Designing a minibinder against a TetR/AcrR family regulator

The target is a TetR/AcrR family transcriptional regulator from Actinomycetota, possibly a single domain of it: MAVNGVVERVVAGASAVIAERGWSGLTLARVAEAAGLSRMTLHRHGLGREEILGLLAQAYEADFRETLTPVVDRPGPVPDRLRAALHAVCDVTERHLGFLLGLDEETDRAFFHERRGSVRSREGYVEAIEQLLGEGVGDGSIRCLDVGEAATVLVNATDRTYRHLRGAHAWPEDRARSLLVDLLLDGVVAVRVA

The starting binder has 91 residues: GEVFIETPNYLLNVRFEGIDNPEVQKIALEKIEKYIDEEREKLKEGVRMVVGYLEVEYDGYVYSVDLTIIRKGEDKYQLFALVKLKRKLEN

The two are predicted to dock like this:
Amino acid sequence: MAVNGVVERVVAGASAVIAERGWSGLTLARVAEAAGLSRMTLHRHGLGREEILGLLAQAYEADFRETLTPVVDRPGPVPDRLRAALHAVCDVTERHLGFLLGLDEETDRAFFHERRGSVRSREGYVEAIEQLLGEGVGDGSIRCLDVGEAATVLVNATDRTYRHLRGAHAWPEDRARSLLVDLLLDGVVAVRVA
Amino acid sequence: GEVFIETPNYLLNVRFEGIDNPEVQKIALEKIEKYIDEEREKLKEGVRMVVGYLEVEYDGYVYSVDLTIIRKGEDKYQLFALVKLKRKLEN
Repeated sequence: MAVNGVVERVVAGASAVIAERGWSGLTLARVAEAAGLSRMTLHRHGLGREEILGLLAQAYEADFRETLTPVVDRPGPVPDRLRAALHAVCDVTERHLGFLLGLDEETDRAFFHERRGSVRSREGYVEAIEQLLGEGVGDGSIRCLDVGEAATVLVNATDRTYRHLRGAHAWPEDRARSLLVDLLLDGVVAVRVA
Repeated sequence: GEVFIETPNYLLNVRFEGIDNPEVQKIALEKIEKYIDEEREKLKEGVRMVVGYLEVEYDGYVYSVDLTIIRKGEDKYQLFALVKLKRKLEN
């Protein structure tokens, strides 16, 4: 039987607490219990609320990158790969939905900051979509557009709209992503003029 | 495994997922420490936390490093890093 490390168990425990009790239910006591650990073990590892939120953010960024990379890198027509990539954004957003919705409500904290230059997490997978769009502009399947701006818009529009529809409107997963992805893709896929 | 490193300025917890090669661990730690030095200025500007990413290349492989840096006080930090095999380099 494999035994997960303390940090790994805390991340999983915190995710489970959010899924069960929502953002407002995230407490150190509940995280320790869900992780099968004592409060003393959390203290020995320097794992307070702020640290746990940072680790949840780390897990989200890693999941995003790891989910998107193979989808963008697969062979096939650019529009099909882009559609798969936008659905992958929805998949990642769904896996971290409670955390992301809770983070959106935390207006008085600076515990997460995307950094220019030396931090490439969201920009890195935006860069992958940017490269994919560039391939499509080159082969005629994607409209002539600024691929950097389009990649930024596509990723953020997908992520933000999906979480809003899921959270504020409580739409089922398929409903929340269906028209959203179609509309965004139709906005960038080249129209054949016969 | 886990590696704990304590210095006057920070506590660093590094997890190596399936990576036992000491040379990979050494190179990853060196890059992480360099990254910490570069990021400390932003943390001093009132940013309490950075979630970062970097890559380590060794012997034909690329390893991902996911980082969290949390300011604990004046020039004092808590860091968590996860190092994983990402891919094999092509010829």

The site centers on a helical stretch of the target from R49 to E66, where small G54 and A57 lie among larger, often charged side chains. Target V7 and E8, and a loop around S118 to R122, border it. The binder covers this stretch mainly with its third and fourth strands. All structures and binding effects here come from computation, not measurement.

The first mutant combines R15K and G52Y, and predicted affinity decreases. On the binder's second strand, R15 rests against target V7, whereas lysine forms a salt bridge with target E8. The new tyrosine on strand three reaches target R116, but binder T68 loses its hydrogen bond to the backbone of target G54. Either edit could be responsible, and neither is kept.

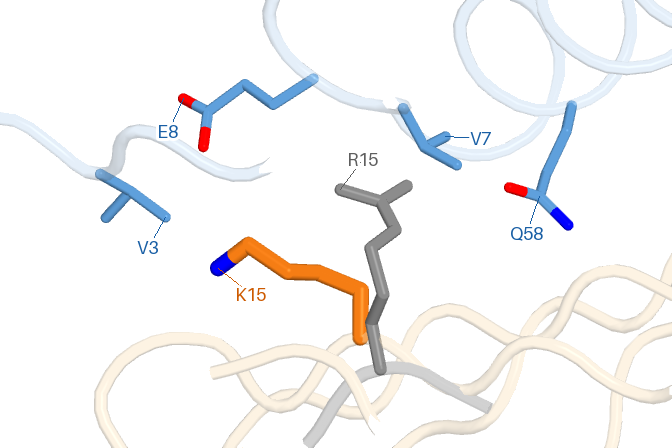
R15K near target V7, E8 and Q58, with the old side chain in gray, the new one in orange and target residues in blue. The close-ups each come from a single predicted structure, whose polar contacts are dashed; the description keeps to bonds found in a majority of the models.

F4I with T68S leaves predicted binding about the same. Binder position 4 makes no lasting contact with either side chain. On strand four, serine gives up threonine's hydrogen bond to target G54 and adds a backbone hydrogen bond with target Q58, while binder F80 loses its own to Q58. The exchange appears to balance, and the starting design stays.

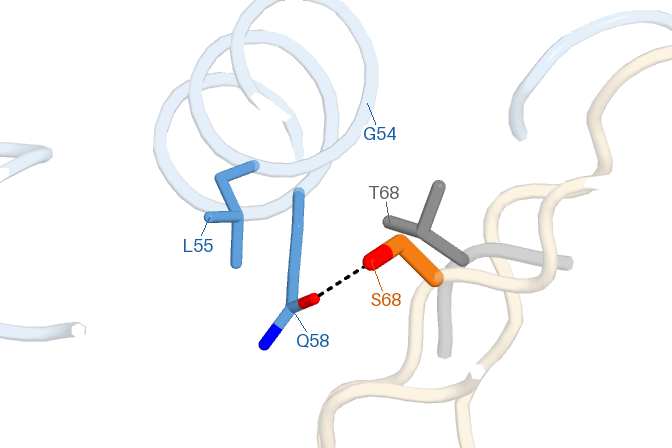
T68S beside target G54, L55 and Q58.

With D66E and K72R, the binder is expected to be much weaker. Both positions lie on strand four, where D66 pairs with target R65 and K72 with target E51. The mutant cannot be placed reliably on the target, so it has no new contacts to interpret. Both edits preserve charge, suggesting that length or shape matters at one position at least. They are discarded.

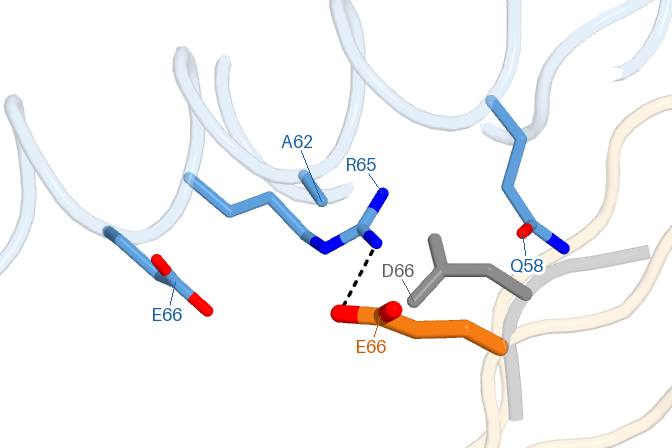
D66E with target Q58, A62, R65 and E66.

M49F and V51T, both on strand three, come out ahead in the prediction. Methionine touches target E50 and G54, while phenylalanine covers L53 and G54. Glycine has no side chain, so it plausibly leaves room for a flat ring against the helix. Threonine keeps valine's contact with target A57 and E61 and adds hydrogen bonds to E61 and S121. The credit cannot be divided, and both edits enter the best design so far.

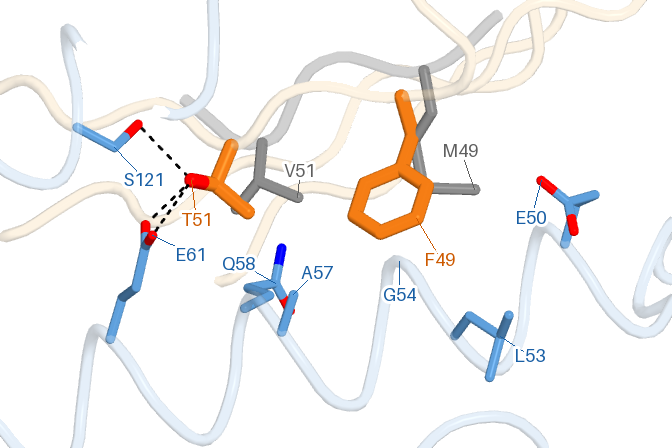
M49F and V51T among target L53, G54, A57, E61 and S121.

Next, T68S paired with A81P is predicted to boost binding. Serine again trades the hydrogen bond to target G54 for hydrogen bonds with Q58. In a binder loop, A81 only grazes target Q58, and proline makes no steady contact. The binder shifts, bringing its E2 against target V6 and V7. Since T68S was part of a neutral pair earlier, the gain may reflect proline stiffening the loop or the changed strand three. Both edits are carried forward.

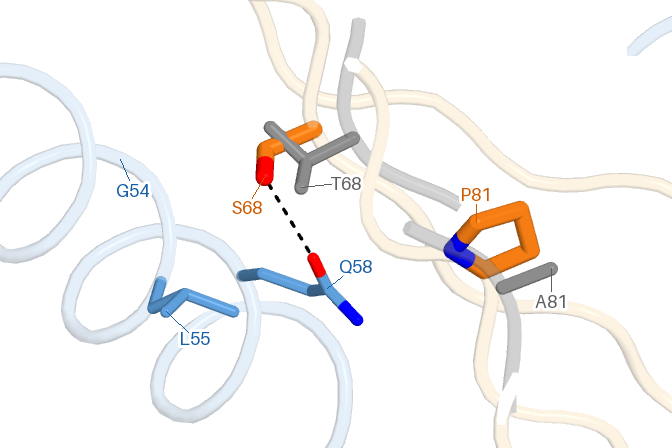
T68S and A81P near target G54, L55 and Q58.

Combining T51V and S68T sharply lowers predicted affinity. Before these edits, binder T51 lies against target A57, Q58 and E61, and S68 hydrogen bonds to Q58. Afterward, no dependable binding arrangement emerges. The starting design accommodates both valine and threonine here, so their effect seems to depend on the surrounding residues. The pair is rejected.

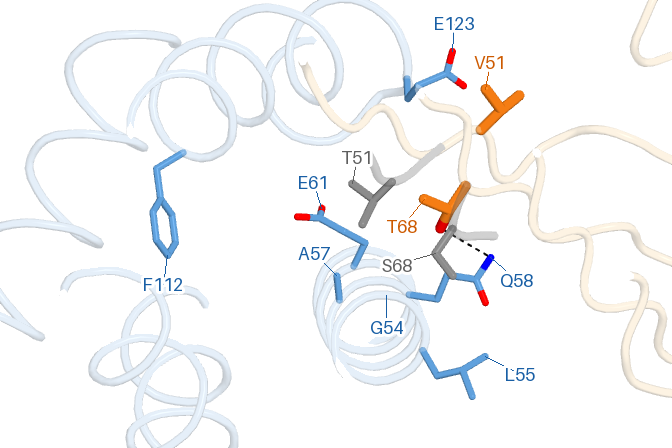
T51V and S68T with target G54, A57, Q58 and E61.

Q78N makes no appreciable difference in silico. On strand five, glutamine hydrogen bonds to the backbone of target H45. The shorter asparagine bonds instead to the backbone of target G46 and to E51. Either amide apparently finds a partner here, and Q78 stays.

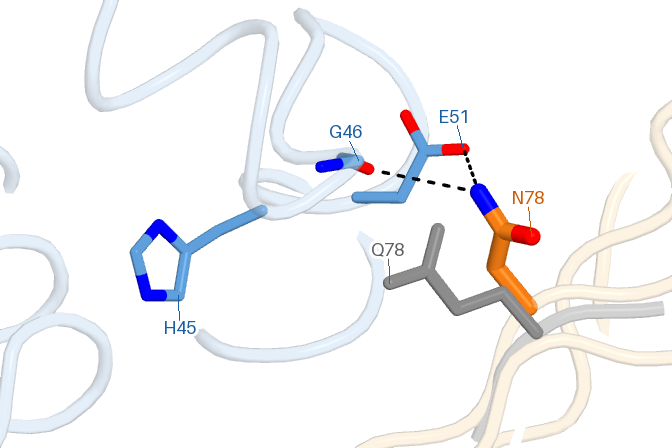
Q78N beside target H45, G46 and E51.

The mutant carrying E39I and F49Q underperforms in silico. Position 39, in the binder's helix, has no steady contact before or after. Binder F49 by now touches target L53, G54, A57 and L103. Glutamine exchanges these for a hydrogen bond to the backbone of target E50 and contact with F111, and binder S68 loses its bonds to target Q58. Leaving the nonpolar patch uncovered is the likelier cause, although it is not isolated. Neither edit is kept.

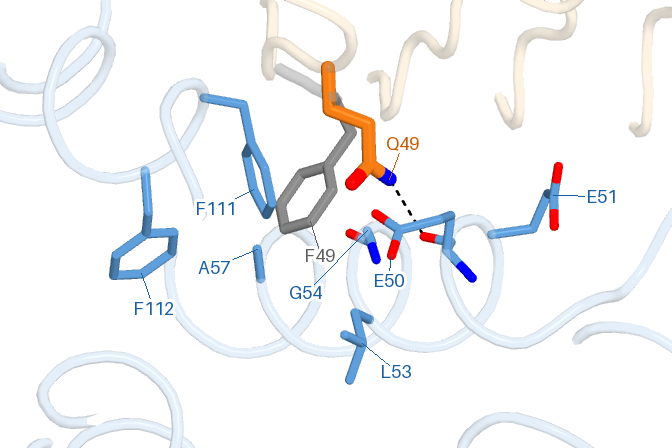
F49Q with target E50, L53, G54, A57 and F111.

For Y35M, predicted affinity is essentially unchanged. In the best design so far, this binder helix position has no persistent target contact, and methionine adds none. As the binder moves, its E2 leaves target V6 and V7, while its R15 reaches target R44 and H45. These peripheral contacts look interchangeable, and Y35 remains.

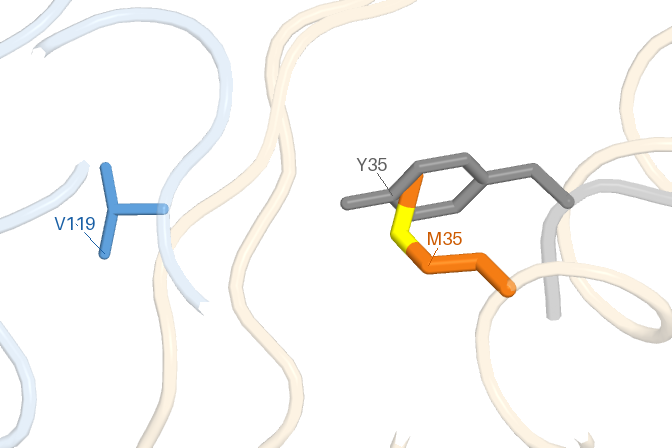
Y35M near target V119.

T51V together with L67F comes out level in the prediction. Valine touches target A57, Q58 and E61, just as threonine does, and binder position 67 only brushes Q58 either way. The hydroxyl of T51 therefore seems dispensable here. This casts suspicion on S68T in the earlier pairing with T51V, though L67F could be compensating. The best design so far is unchanged.

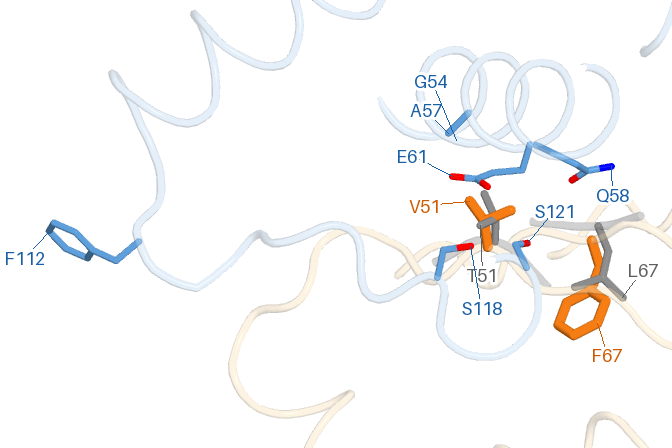
T51V and L67F with target A57, Q58 and E61.

E2L with K72G is predicted to diminish binding greatly. On strand one, E2 lies along target V3 to V7 and hydrogen bonds to that segment's backbone, while leucine makes no lasting contact. Glycine removes binder K72's salt bridge with target E51 and its hydrogen bond to the G46 backbone. The loss of E2's contacts cost little in the Y35M mutant, which makes K72G the stronger suspect. Both edits are dropped.

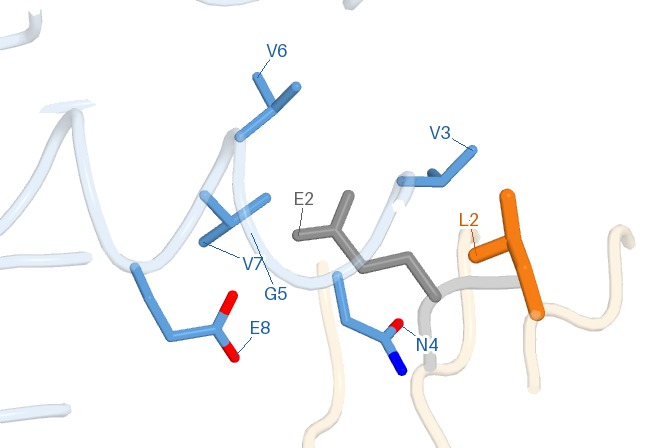
E2L beside target V3 to E8.

E2D alone is expected to give a stronger binder. Aspartate keeps the negative charge but loses the steady contacts with target V3 to V7. The binder shifts, and its Q78 moves from target H45 and G46 to E51. These contacts do not explain the gain, but they suggest that gripping the target's N-terminus is unnecessary. D2 joins the best design so far.

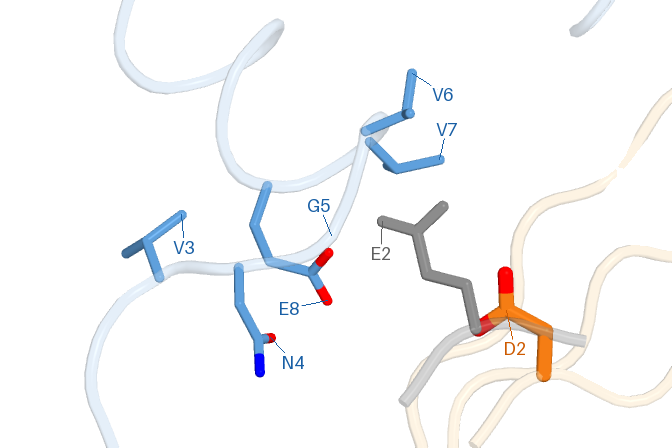
E2D beside target V3 to E8.

Y53W falls far behind in the prediction. On strand three, tyrosine rests against target R65. Tryptophan keeps that contact, reaches target R120, S121 and Y125, and forms a backbone hydrogen bond with R120. However, the binder shifts, its D66 leaves target A62, and its S68 loses contact with target G54 and a backbone bond with Q58. The larger ring probably gains at the edge by unseating the center. Y53 is retained.

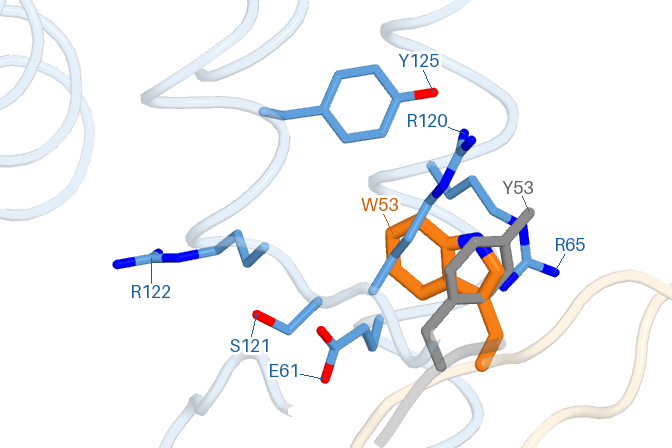
Y53W among target R65, R120, S121 and Y125.

When F49L is combined with K84E, predicted affinity decreases steeply. Leucine still touches target L53 and G54, but loses phenylalanine's reach to A57, L103 and V119 and its backbone bond with R120. On strand six, K84E turns a salt bridge with target E66 into a close approach of two negative charges. Reduced packing and repulsion are both plausible causes, and neither edit is adopted.

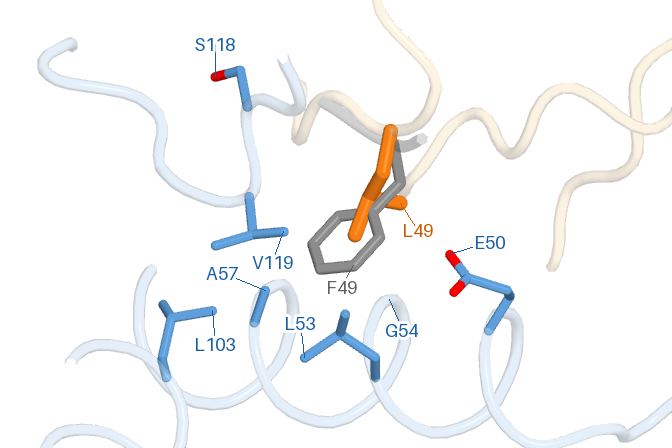
F49L with target L53, G54, A57, L103 and V119.

F80L on its own is expected to be a much weaker binder. From a binder loop, phenylalanine contacts target V7, L47, E51 and L55. Leucine keeps L47, L55 and the backbone hydrogen bond with Q58, but no longer reaches V7 or E51. Being hydrophobic is apparently not enough, and the ring's breadth seems needed to span this patch. F80 stays.

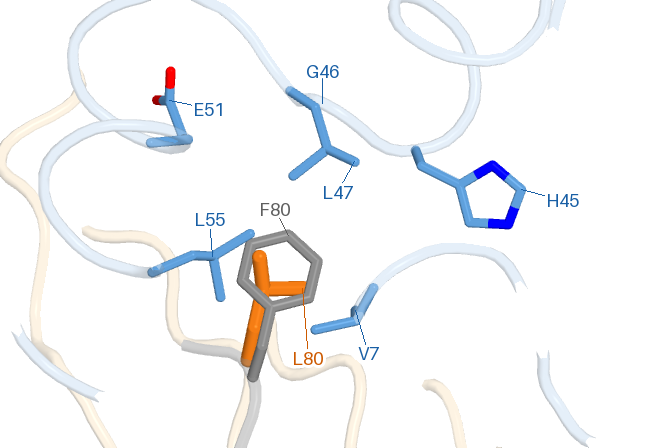
F80L among target V7, L47, E51 and L55.

E45Q and G46M together come out behind in the prediction. Both sit in a binder loop, where G46 just skims target S118 and neither new side chain holds a contact. Binder Q78 leaves target E51, while binder D66 and S68 gain contact with target Q58. The contacts offer no clear explanation, though replacing glycine may restrict the loop's shape. The edits are not kept.

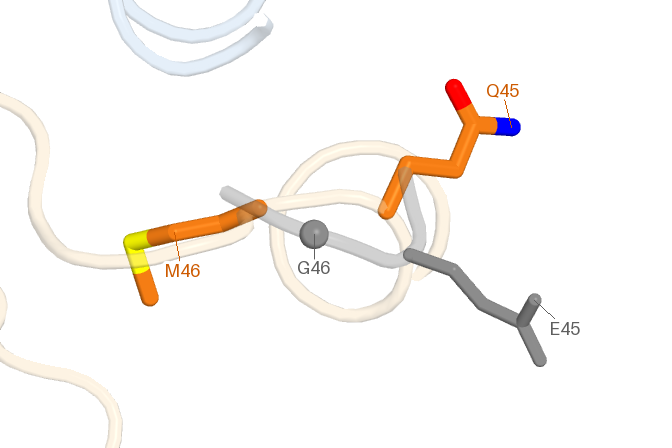
G46M and E45Q, with the old binder laid onto the new pose and no target residue close enough to be drawn.

The best design overall carries E2D, M49F, V51T, T68S and A81P. It is predicted to bind far more strongly than the starting design, with a confidently modelled interface: GDVFIETPNYLLNVRFEGIDNPEVQKIALEKIEKYIDEEREKLKEGVRFVTGYLEVEYDGYVYSVDLSIIRKGEDKYQLFPLVKLKRKLEN

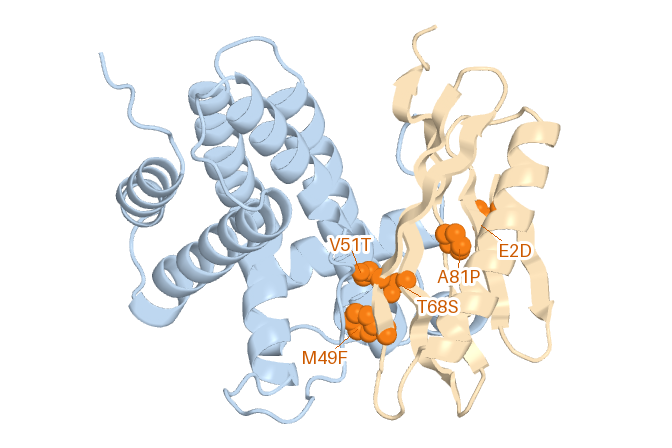
The final complex, with the target in pale blue, the binder in pale orange and side chains that differ from the start as orange spheres.

Against this target, the predictions favor phenylalanine at binder position 80, over target V7, L47 and L55, and tyrosine rather than tryptophan at 53, against target R65. Single edits support both preferences. Paired edits point to phenylalanine at 49, covering target L53, G54, A57 and L103, and to small side chains at the center: threonine or valine at 51, and serine at 68, beside target G54 and Q58. Binder proline 81 and aspartate 2 belong to the favored design without steady contacts of their own.

Around this core, the predictions favor keeping binder D66 opposite target R65, K72 opposite target E51 and K84 opposite target E66, although none was tested alone. They argue against shrinking the phenylalanines, making position 49 polar, placing an acid at 84, or adding bulk that wins outlying contacts while disturbing the fit along the target's central helix.